# Mutating an antibody Fv against ribosomal protein bL33

The target was the bacterial large ribosomal subunit protein bL33: MARPSRKKRAFFALYCTECMEQFGKRVENYKIMLNPTNTNVKEFTARKFCPRLNKHTIHKAKQISRSQNK

The starting Fv, numbered sequentially along each chain, was: VH: QVQLPESGPRLVKPSETLSLTCSVSGESIDNDQYLWTWIRQHPGKGLEWIGNILYDGRTSYSPSLKTRLTISIDTSKNQFYLRLNSATAADTAVYYCARWGEDESDDDGESIRTVVWGQGTTVTVSS VL: DIVMTQSPLSLPVTPGEPASISCRSSQSLLDSGGENYLDWYLQKPGQSPQLLIYLASNRASGVPDRFSGSGSGTYFTLKISRVEAEDVGVYYCMQSRQLPRTFGQGTKVEIK

Here is the predicted structure of the unmutated complex.
Amino acid sequence: MARPSRKKRAFFALYCTECMEQFGKRVENYKIMLNPTNTNVKEFTARKFCPRLNKHTIHKAKQISRSQNK
Amino acid sequence: QVQLPESGPRLVKPSETLSLTCSVSGESIDNDQYLWTWIRQHPGKGLEWIGNILYDGRTSYSPSLKTRLTISIDTSKNQFYLRLNSATAADTAVYYCARWGEDESDDDGESIRTVVWGQGTTVTVSS
Amino acid sequence: DIVMTQSPLSLPVTPGEPASISCRSSQSLLDSGGENYLDWYLQKPGQSPQLLIYLASNRASGVPDRFSGSGSGTYFTLKISRVEAEDVGVYYCMQSRQLPRTFGQGTKVEIK
Repeated sequence: MARPSRKKRAFFALYCTECMEQFGKRVENYKIMLNPTNTNVKEFTARKFCPRLNKHTIHKAKQISRSQNK
Repeated sequence: QVQLPESGPRLVKPSETLSLTCSVSGESIDNDQYLWTWIRQHPGKGLEWIGNILYDGRTSYSPSLKTRLTISIDTSKNQFYLRLNSATAADTAVYYCARWGEDESDDDGESIRTVVWGQGTTVTVSS
Repeated sequence: DIVMTQSPLSLPVTPGEPASISCRSSQSLLDSGGENYLDWYLQKPGQSPQLLIYLASNRASGVPDRFSGSGSGTYFTLKISRVEAEDVGVYYCMQSRQLPRTFGQGTKVEIK
């Protein structure tokens, strides 16, 4: 019988890399869903607006625990 | 317990390159939680930030040192490095590596600033 | 660069008495989110610096509650409510509002 494929998306926080470099603070501006089996989360980036710096910056992802999603 | 010993030559001749290693123990530097940082303290004077590096190699440098400065990281060796070209007597200092970042409280996810310093190594730039 | 100016530069103290150190910045350290990017460090004799206060008023882990920080914008104060002999050393303020991070010149606290 074929193996079951369980591709599940998980919640990830997007944090501003420039805030991390400047403040040493993970400023988490966005929450998104990614499928970790299809996405290399460590290499994921997105250019998005950072309200703290009032400009677009590169954001990286970190996984959010399920308890924090609710 | 996280420790950050600095190592490298303690005497550097003028015009040569000052090179230091920070060896991190007690945790992996291949994480996105912290800034891996170099700071120096001149004799009888205060502290000067040199620069930081993130686990993925992104750097920020002091503008006054930027043209001579390279900071690099090797996550497989759990080390990060300082390289300062064209050394002068003004580069004589105690050099610290440090870990800057935030930990999360288990109670409610509140962020707590943490900083861990190495013990410092004296580098003298002299003929 | 943001210039950080501490006062006094030397502070002789008597144990049991209060002490206060001020720090001025040449530009505001307050961001649009309402946080002041001002930290306080203590370097005890023969030791590396240690974090005391972050974001102007928050005590770091393990720091006794006799230490308190206050201020906003361009003027900040570190207070020690009752100085102890172990509190001697050099106190530095540091801003992380913008790069390069910059330190004050330090305040040497010593027993009279």

All structures and binding effects described here were computed, and none was measured.

## 1. Heavy Arg58 and light Ser96

The first candidate changed heavy arginine 58 to serine and light serine 96 to alanine. Arg58 had packed against target Thr17 and formed a salt bridge with Glu21, close to the like charge of Lys60, while Ser96 grazed target Gln22 and Phe23.

This variant was predicted to bind far worse and could not be placed reliably on the target. Losing the salt bridge was a plausible cause, although the two mutations were not separated.

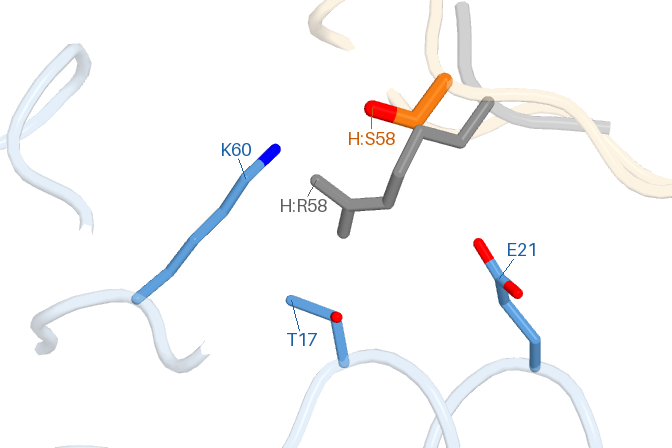
Heavy arginine 58 to serine beside target Thr17, Glu21 and Lys60, with old side chains gray, new ones orange and target residues blue in all close-ups. Throughout, dashed lines are the polar contacts of just the one model drawn; only those that persist from model to model count as bonds in the text.

## 2. Heavy Asp56 and Glu104

Here the mutations were heavy aspartate 56 to tyrosine and heavy glutamate 104 to aspartate. Asp56 had paired with target Lys60, and Glu104 had no stable contact.

Predicted affinity rose, and this candidate became the parent, the design on which further mutations were made. Tyr56 packed against Lys60, and Asp104 formed a salt bridge with target Arg26. The shorter acid may have positioned its charge better, but either mutation could have supplied the gain.

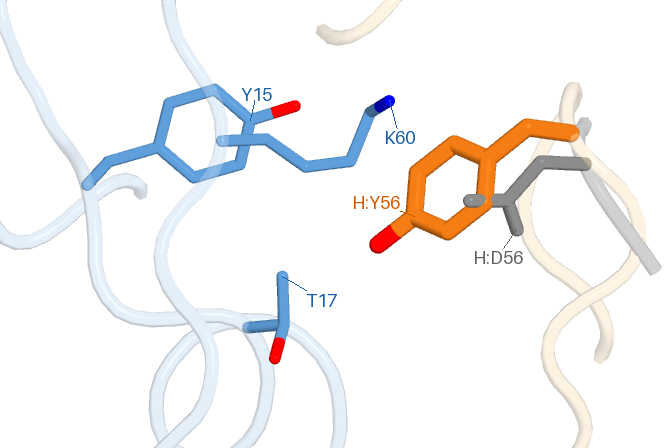
Heavy aspartate 56 to tyrosine, with target Tyr15, Thr17 and Lys60.

## 3. Heavy Gln33

This candidate changed heavy glutamine 33 to glutamate, at a position that had rested against target Arg26.

The mutation was computed to be detrimental and was dropped. Glu33 made salt bridges with target Arg26 and Lys62, so the contacts did not readily explain the loss. Perhaps another acid near heavy Asp32 and Asp104 cost more in repulsion and desolvation than it returned.

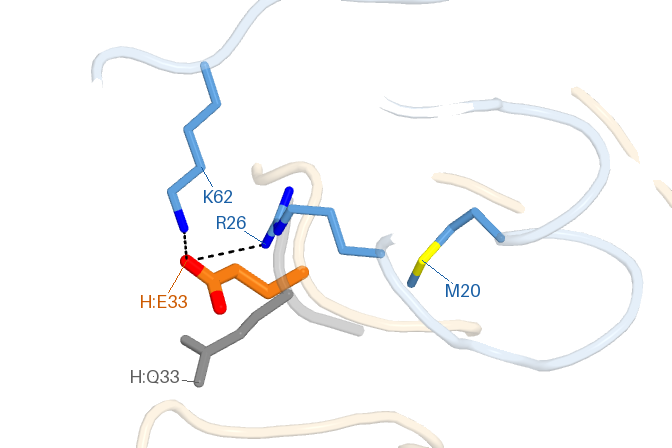
Heavy glutamine 33 to glutamate, with target Met20, Arg26 and Lys62.

## 4. Light Asp31

Next came light aspartate 31 to leucine. In the parent, the aspartate only brushed target Arg52.

The modelled grip neither tightened nor loosened, so the parent stayed. Leu31 packed against target Phe23 and Arg52, and light Glu35 picked up a salt bridge to Arg52. That arrangement was apparently worth about as much as the old one.

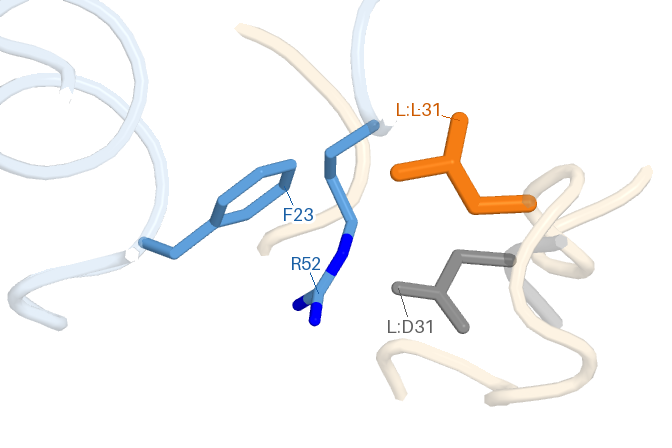
Light aspartate 31 to leucine, with target Phe23 and Arg52.

## 5. Heavy Leu35 and Glu102

This candidate combined heavy leucine 35 to tyrosine with heavy glutamate 102 to aspartate. Leu35 had sat against target Met20, Glu21 and Gly24, and Glu102 against Lys25.

Binding was predicted to be far worse, and the pair was discarded. No dependable structure of the complex emerged. Tyrosine may have been too bulky for the leucine's space, or aspartate too short to reach Lys25.

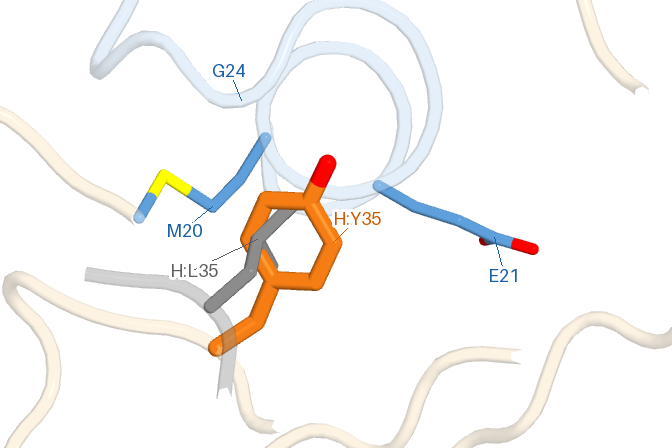
Heavy leucine 35 to tyrosine, with target Met20, Glu21 and Gly24.

## 6. Heavy Ser105 and Asp108

The mutations were heavy serine 105 to alanine and heavy aspartate 108 to asparagine. Both original residues had only glancing contact with target Lys70.

Computed affinity stayed about where it was, and neither mutation was kept. The new residues made no lasting contact, suggesting that the touch on the target's last residue had contributed little.

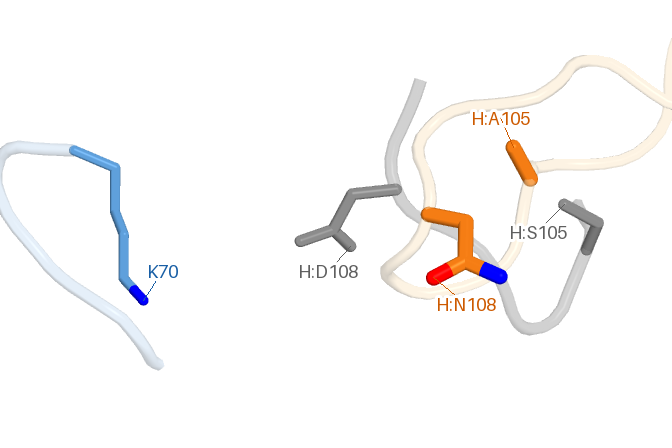
Heavy aspartate 108 to asparagine and serine 105 to alanine, with target Lys70.

## 7. Heavy Tyr55 and Asp104, light Leu99

This candidate changed heavy tyrosine 55 to tryptophan, heavy aspartate 104 to glutamate and light leucine 99 to tyrosine. On the target, Tyr55 had skimmed Tyr15, Lys42 and Lys60, Asp104 had paired with Arg26, and Leu99 had packed on Gln22.

The combination was predicted to be strongly detrimental, and the parent stood. Light Tyr99 packed against target Glu21 and Gln22 and hydrogen-bonded to the Glu21 backbone. However, heavy Trp55 and Glu104 held no stable contact, and heavy Leu35 came off target Met20. The lost salt bridge probably contributed, though no single mutation could be blamed.

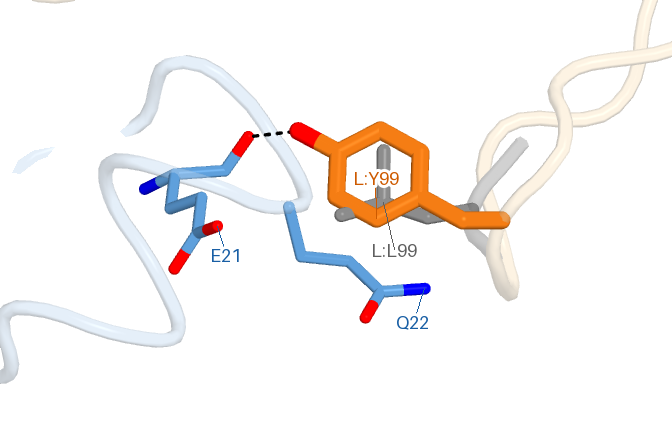
Light leucine 99 to tyrosine, with target Glu21 and Gln22.

## 8. Heavy Leu54 and Asp108, light Ser96

Here the mutations were heavy leucine 54 to isoleucine, heavy aspartate 108 to serine and light serine 96 to histidine. Leu54 had packed on target Met20, while Asp108 barely reached Lys70 and Ser96 grazed Gln22 and Phe23.

The predicted grip tightened, and all three passed into the new parent. Light His96 hydrogen-bonded to the backbone of target Phe23, whereas heavy Ile54 and Ser108 merely brushed target Glu21 and Ser67, respectively. Heavy Ser60 lost a hydrogen bond to Glu21. Histidine's longer reach offered a plausible explanation for the gain, but it was not tested alone.

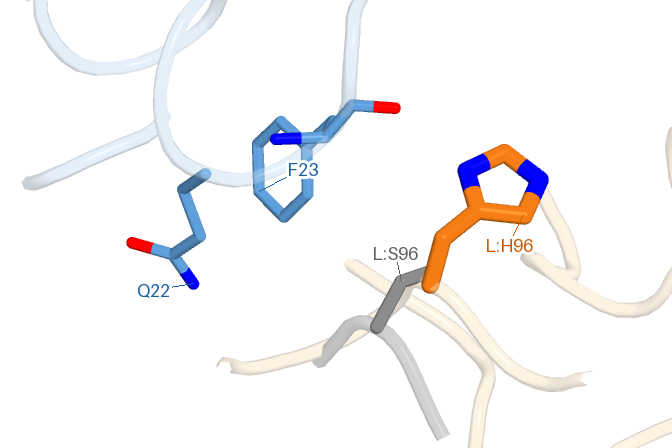
Light serine 96 to histidine, with target Gln22 and Phe23.

## 9. Heavy Arg58, Ser108 and Gly109

This candidate changed heavy arginine 58 to lysine, serine 108 to aspartate and glycine 109 to glutamate. Arg58 had packed and paired with target Glu21. The other two lightly touched target Ser67, with Gly109 also reaching Gln68.

The variant was predicted to bind much like the parent and was set aside. Lys58 preserved the salt bridge, Asp108 packed on Gln68, and Glu109 found no steady partner. Taken with the first candidate, this suggested that positive charge mattered at heavy 58.

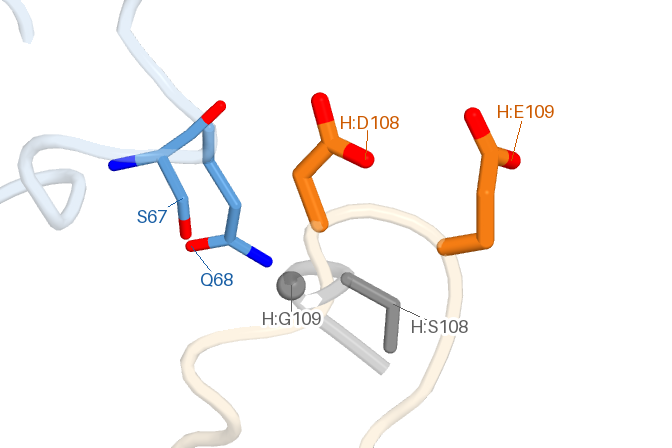
Heavy serine 108 to aspartate and glycine 109 to glutamate, with target Ser67 and Gln68.

## 10. Heavy Gln33

The sole mutation was heavy glutamine 33 to arginine, again replacing the residue that lay against target Arg26.

Modelled affinity held level, and glutamine was retained. Arg33 packed on Arg26 despite their like charges, perhaps because neighbouring acids on the heavy chain offset the repulsion.

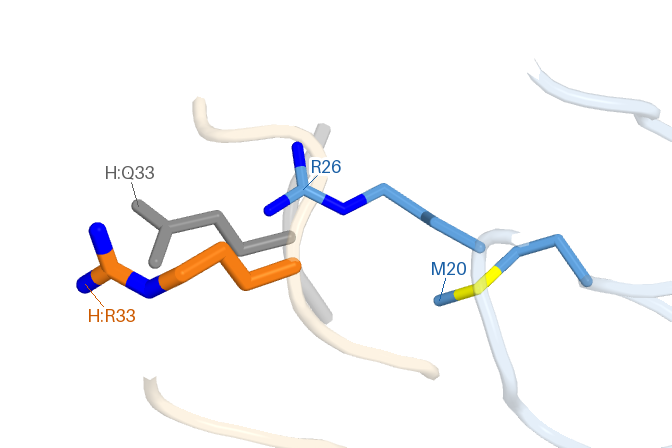
Heavy glutamine 33 to arginine, with target Met20 and Arg26.

## 11. Heavy Ser108 and light Leu99

This candidate paired heavy serine 108 to lysine with light leucine 99 to isoleucine. Ser108 had brushed target Ser67, and by now Leu99 only skimmed target Glu21 and Gln22.

The predicted effect was inconsequential, leaving the parent in place. Lys108 made no stable contact, and Ile99 kept the same light touch. Heavy Asp30 gained a backbone hydrogen bond with target Lys42, to no evident benefit.

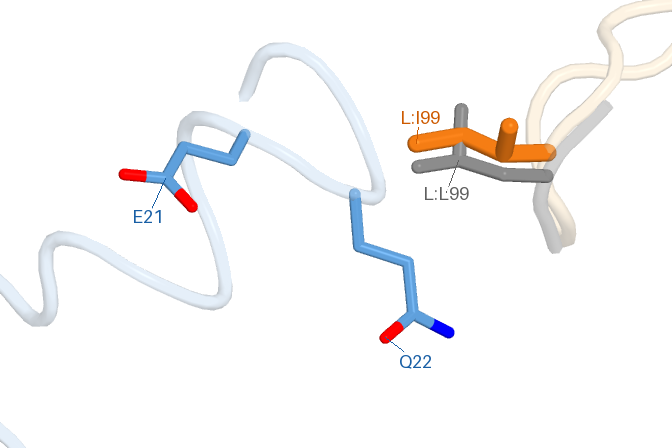
Light leucine 99 to isoleucine, with target Glu21 and Gln22.

## 12. Heavy Ile54

Next was heavy isoleucine 54 to tyrosine. The isoleucine had made only marginal contact with target Glu21.

The computed grip tightened, making this the parent. Tyr54 packed on target Met20 and hydrogen-bonded to Tyr15, and heavy Ser60 recovered its bond to Glu21. This gain belonged to one mutation, probably because the ring restored hydrophobic packing while its hydroxyl reached a polar partner.

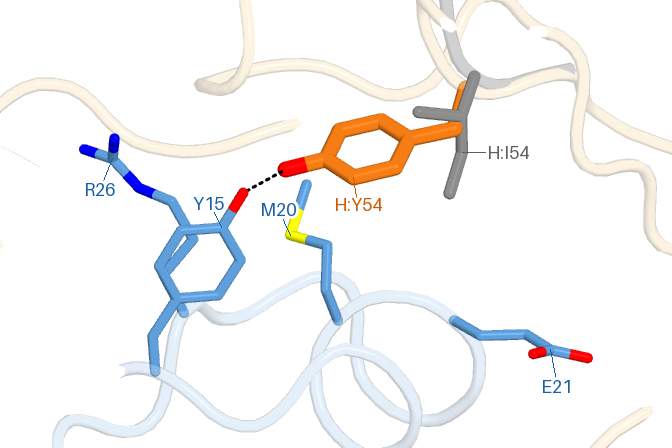
Heavy isoleucine 54 to tyrosine, with target Tyr15, Met20, Glu21 and Arg26.

## 13. Light Ser32 and Tyr37

The mutations were light serine 32 to isoleucine and light tyrosine 37 to glutamate. Ser32 had grazed target Pro51 and Arg52, while Tyr37 packed on Phe23 and hydrogen-bonded to Arg52.

The variant was predicted to bind worse and was not kept. Ile32 packed on Pro51 and Arg52, and Glu37 formed salt bridges with target Lys25 and Arg52. Contacts shifted elsewhere too, with heavy Asp30, Gln33 and Leu35 losing their hold on target Lys42, Arg26 and Met20, respectively. The new ion pairs may not have repaid these losses and the removal of the ring from Phe23.

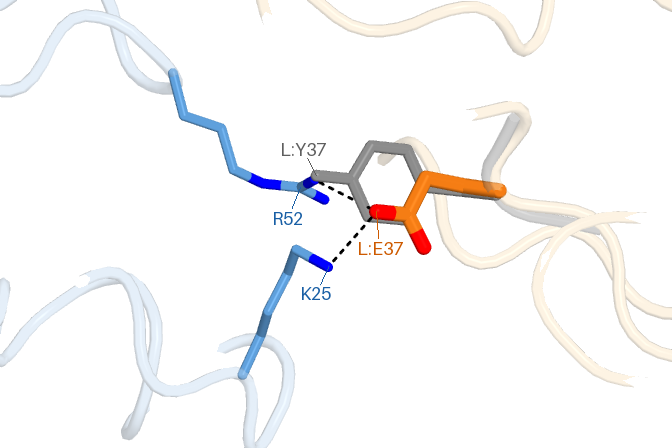
Light tyrosine 37 to glutamate, with target Lys25 and Arg52 and the old binder superposed on the new pose.

## 14. Heavy Asp104

This candidate changed heavy aspartate 104 to valine. In the parent, the aspartate bridged both target Arg26 and Lys62.

Predicted affinity fell, so aspartate stayed. Val104 made no steady contact, and heavy Gln33 and Ser60 let go of target Arg26 and Glu21. Since glutamate had also failed to engage here, the site appeared to need both negative charge and the shorter side chain.

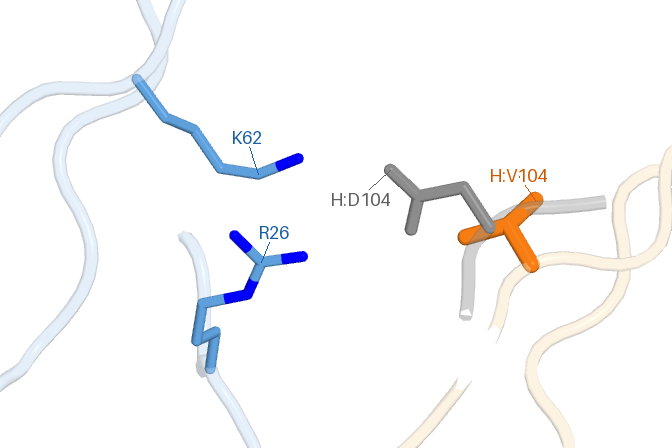
Heavy aspartate 104 to valine, with target Arg26 and Lys62.

## 15. Heavy Gln33 and Ser60, light Gly33

Here the mutations were heavy glutamine 33 to arginine, heavy serine 60 to asparagine and light glycine 33 to alanine. Gln33 had packed on target Arg26, Ser60 had hydrogen-bonded to Glu21, and Gly33 had brushed Arg52.

The set was computed to be roughly neutral and was not adopted. Arg33 stayed on Arg26, Ala33 packed on Arg52, and Asn60 barely reached Glu21. Hydrogen bonds seemed simply to change hands: heavy Tyr56 took over at Glu21, and heavy Asp32 replaced Tyr54 at target Tyr15.

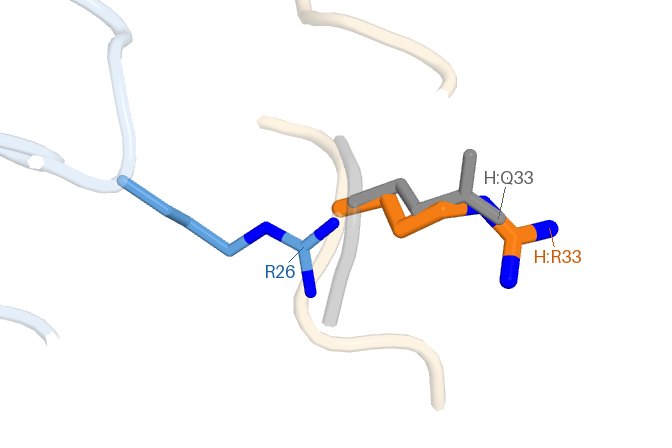
Heavy glutamine 33 to arginine, with target Arg26.

## The final design and what bL33 favors

The best design was candidate 12: VH: QVQLPESGPRLVKPSETLSLTCSVSGESIDNDQYLWTWIRQHPGKGLEWIGNIYYYGRTSYSPSLKTRLTISIDTSKNQFYLRLNSATAADTAVYYCARWGEDDSDDSGESIRTVVWGQGTTVTVSS VL: DIVMTQSPLSLPVTPGEPASISCRSSQSLLDSGGENYLDWYLQKPGQSPQLLIYLASNRASGVPDRFSGSGSGTYFTLKISRVEAEDVGVYYCMQHRQLPRTFGQGTKVEIK

It carried heavy Tyr54, Tyr56, Asp104 and Ser108, together with light His96. Its interface was modelled with confidence, and it was predicted to bind far better than the starting Fv.

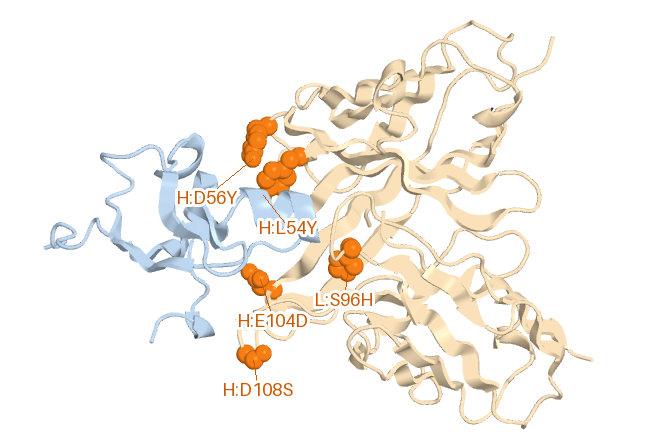
The final complex, with the target pale blue, the binder pale orange and side chains that differ from the start as orange spheres.

The predictions favored a binder that covered the target from Met20 to Arg26. Met20 suited hydrophobic packing from heavy Leu35 and Tyr54, the latter also bonding to target Tyr15. Glu21 suited arginine or lysine at heavy 58. Heavy Trp100 and light Tyr37 laid aromatic rings on target Phe23, while light His96, light Arg101 and heavy Arg113 hydrogen-bonded to the target backbone between Glu21 and Gly24.

Around that core, the models favored well-placed acids, most clearly heavy Asp104 against target Arg26 and Lys62. Heavy Asp30, Asp32 and Glu102 and light Asp31 paired with target Lys42, Arg26, Lys25 and Arg52, respectively. Target Lys60 accepted packing from heavy Tyr56 in place of an acid, and heavy 108 tolerated varied side chains.

The predictions argued against adding acids merely because the target was basic: candidates with glutamate at heavy 33 or light 37 gained salt bridges yet fared worse. They also disfavored giving up Asp104 and, less certainly because these mutations came in pairs, removing the charge at heavy 58, enlarging heavy Leu35 or shortening heavy Glu102.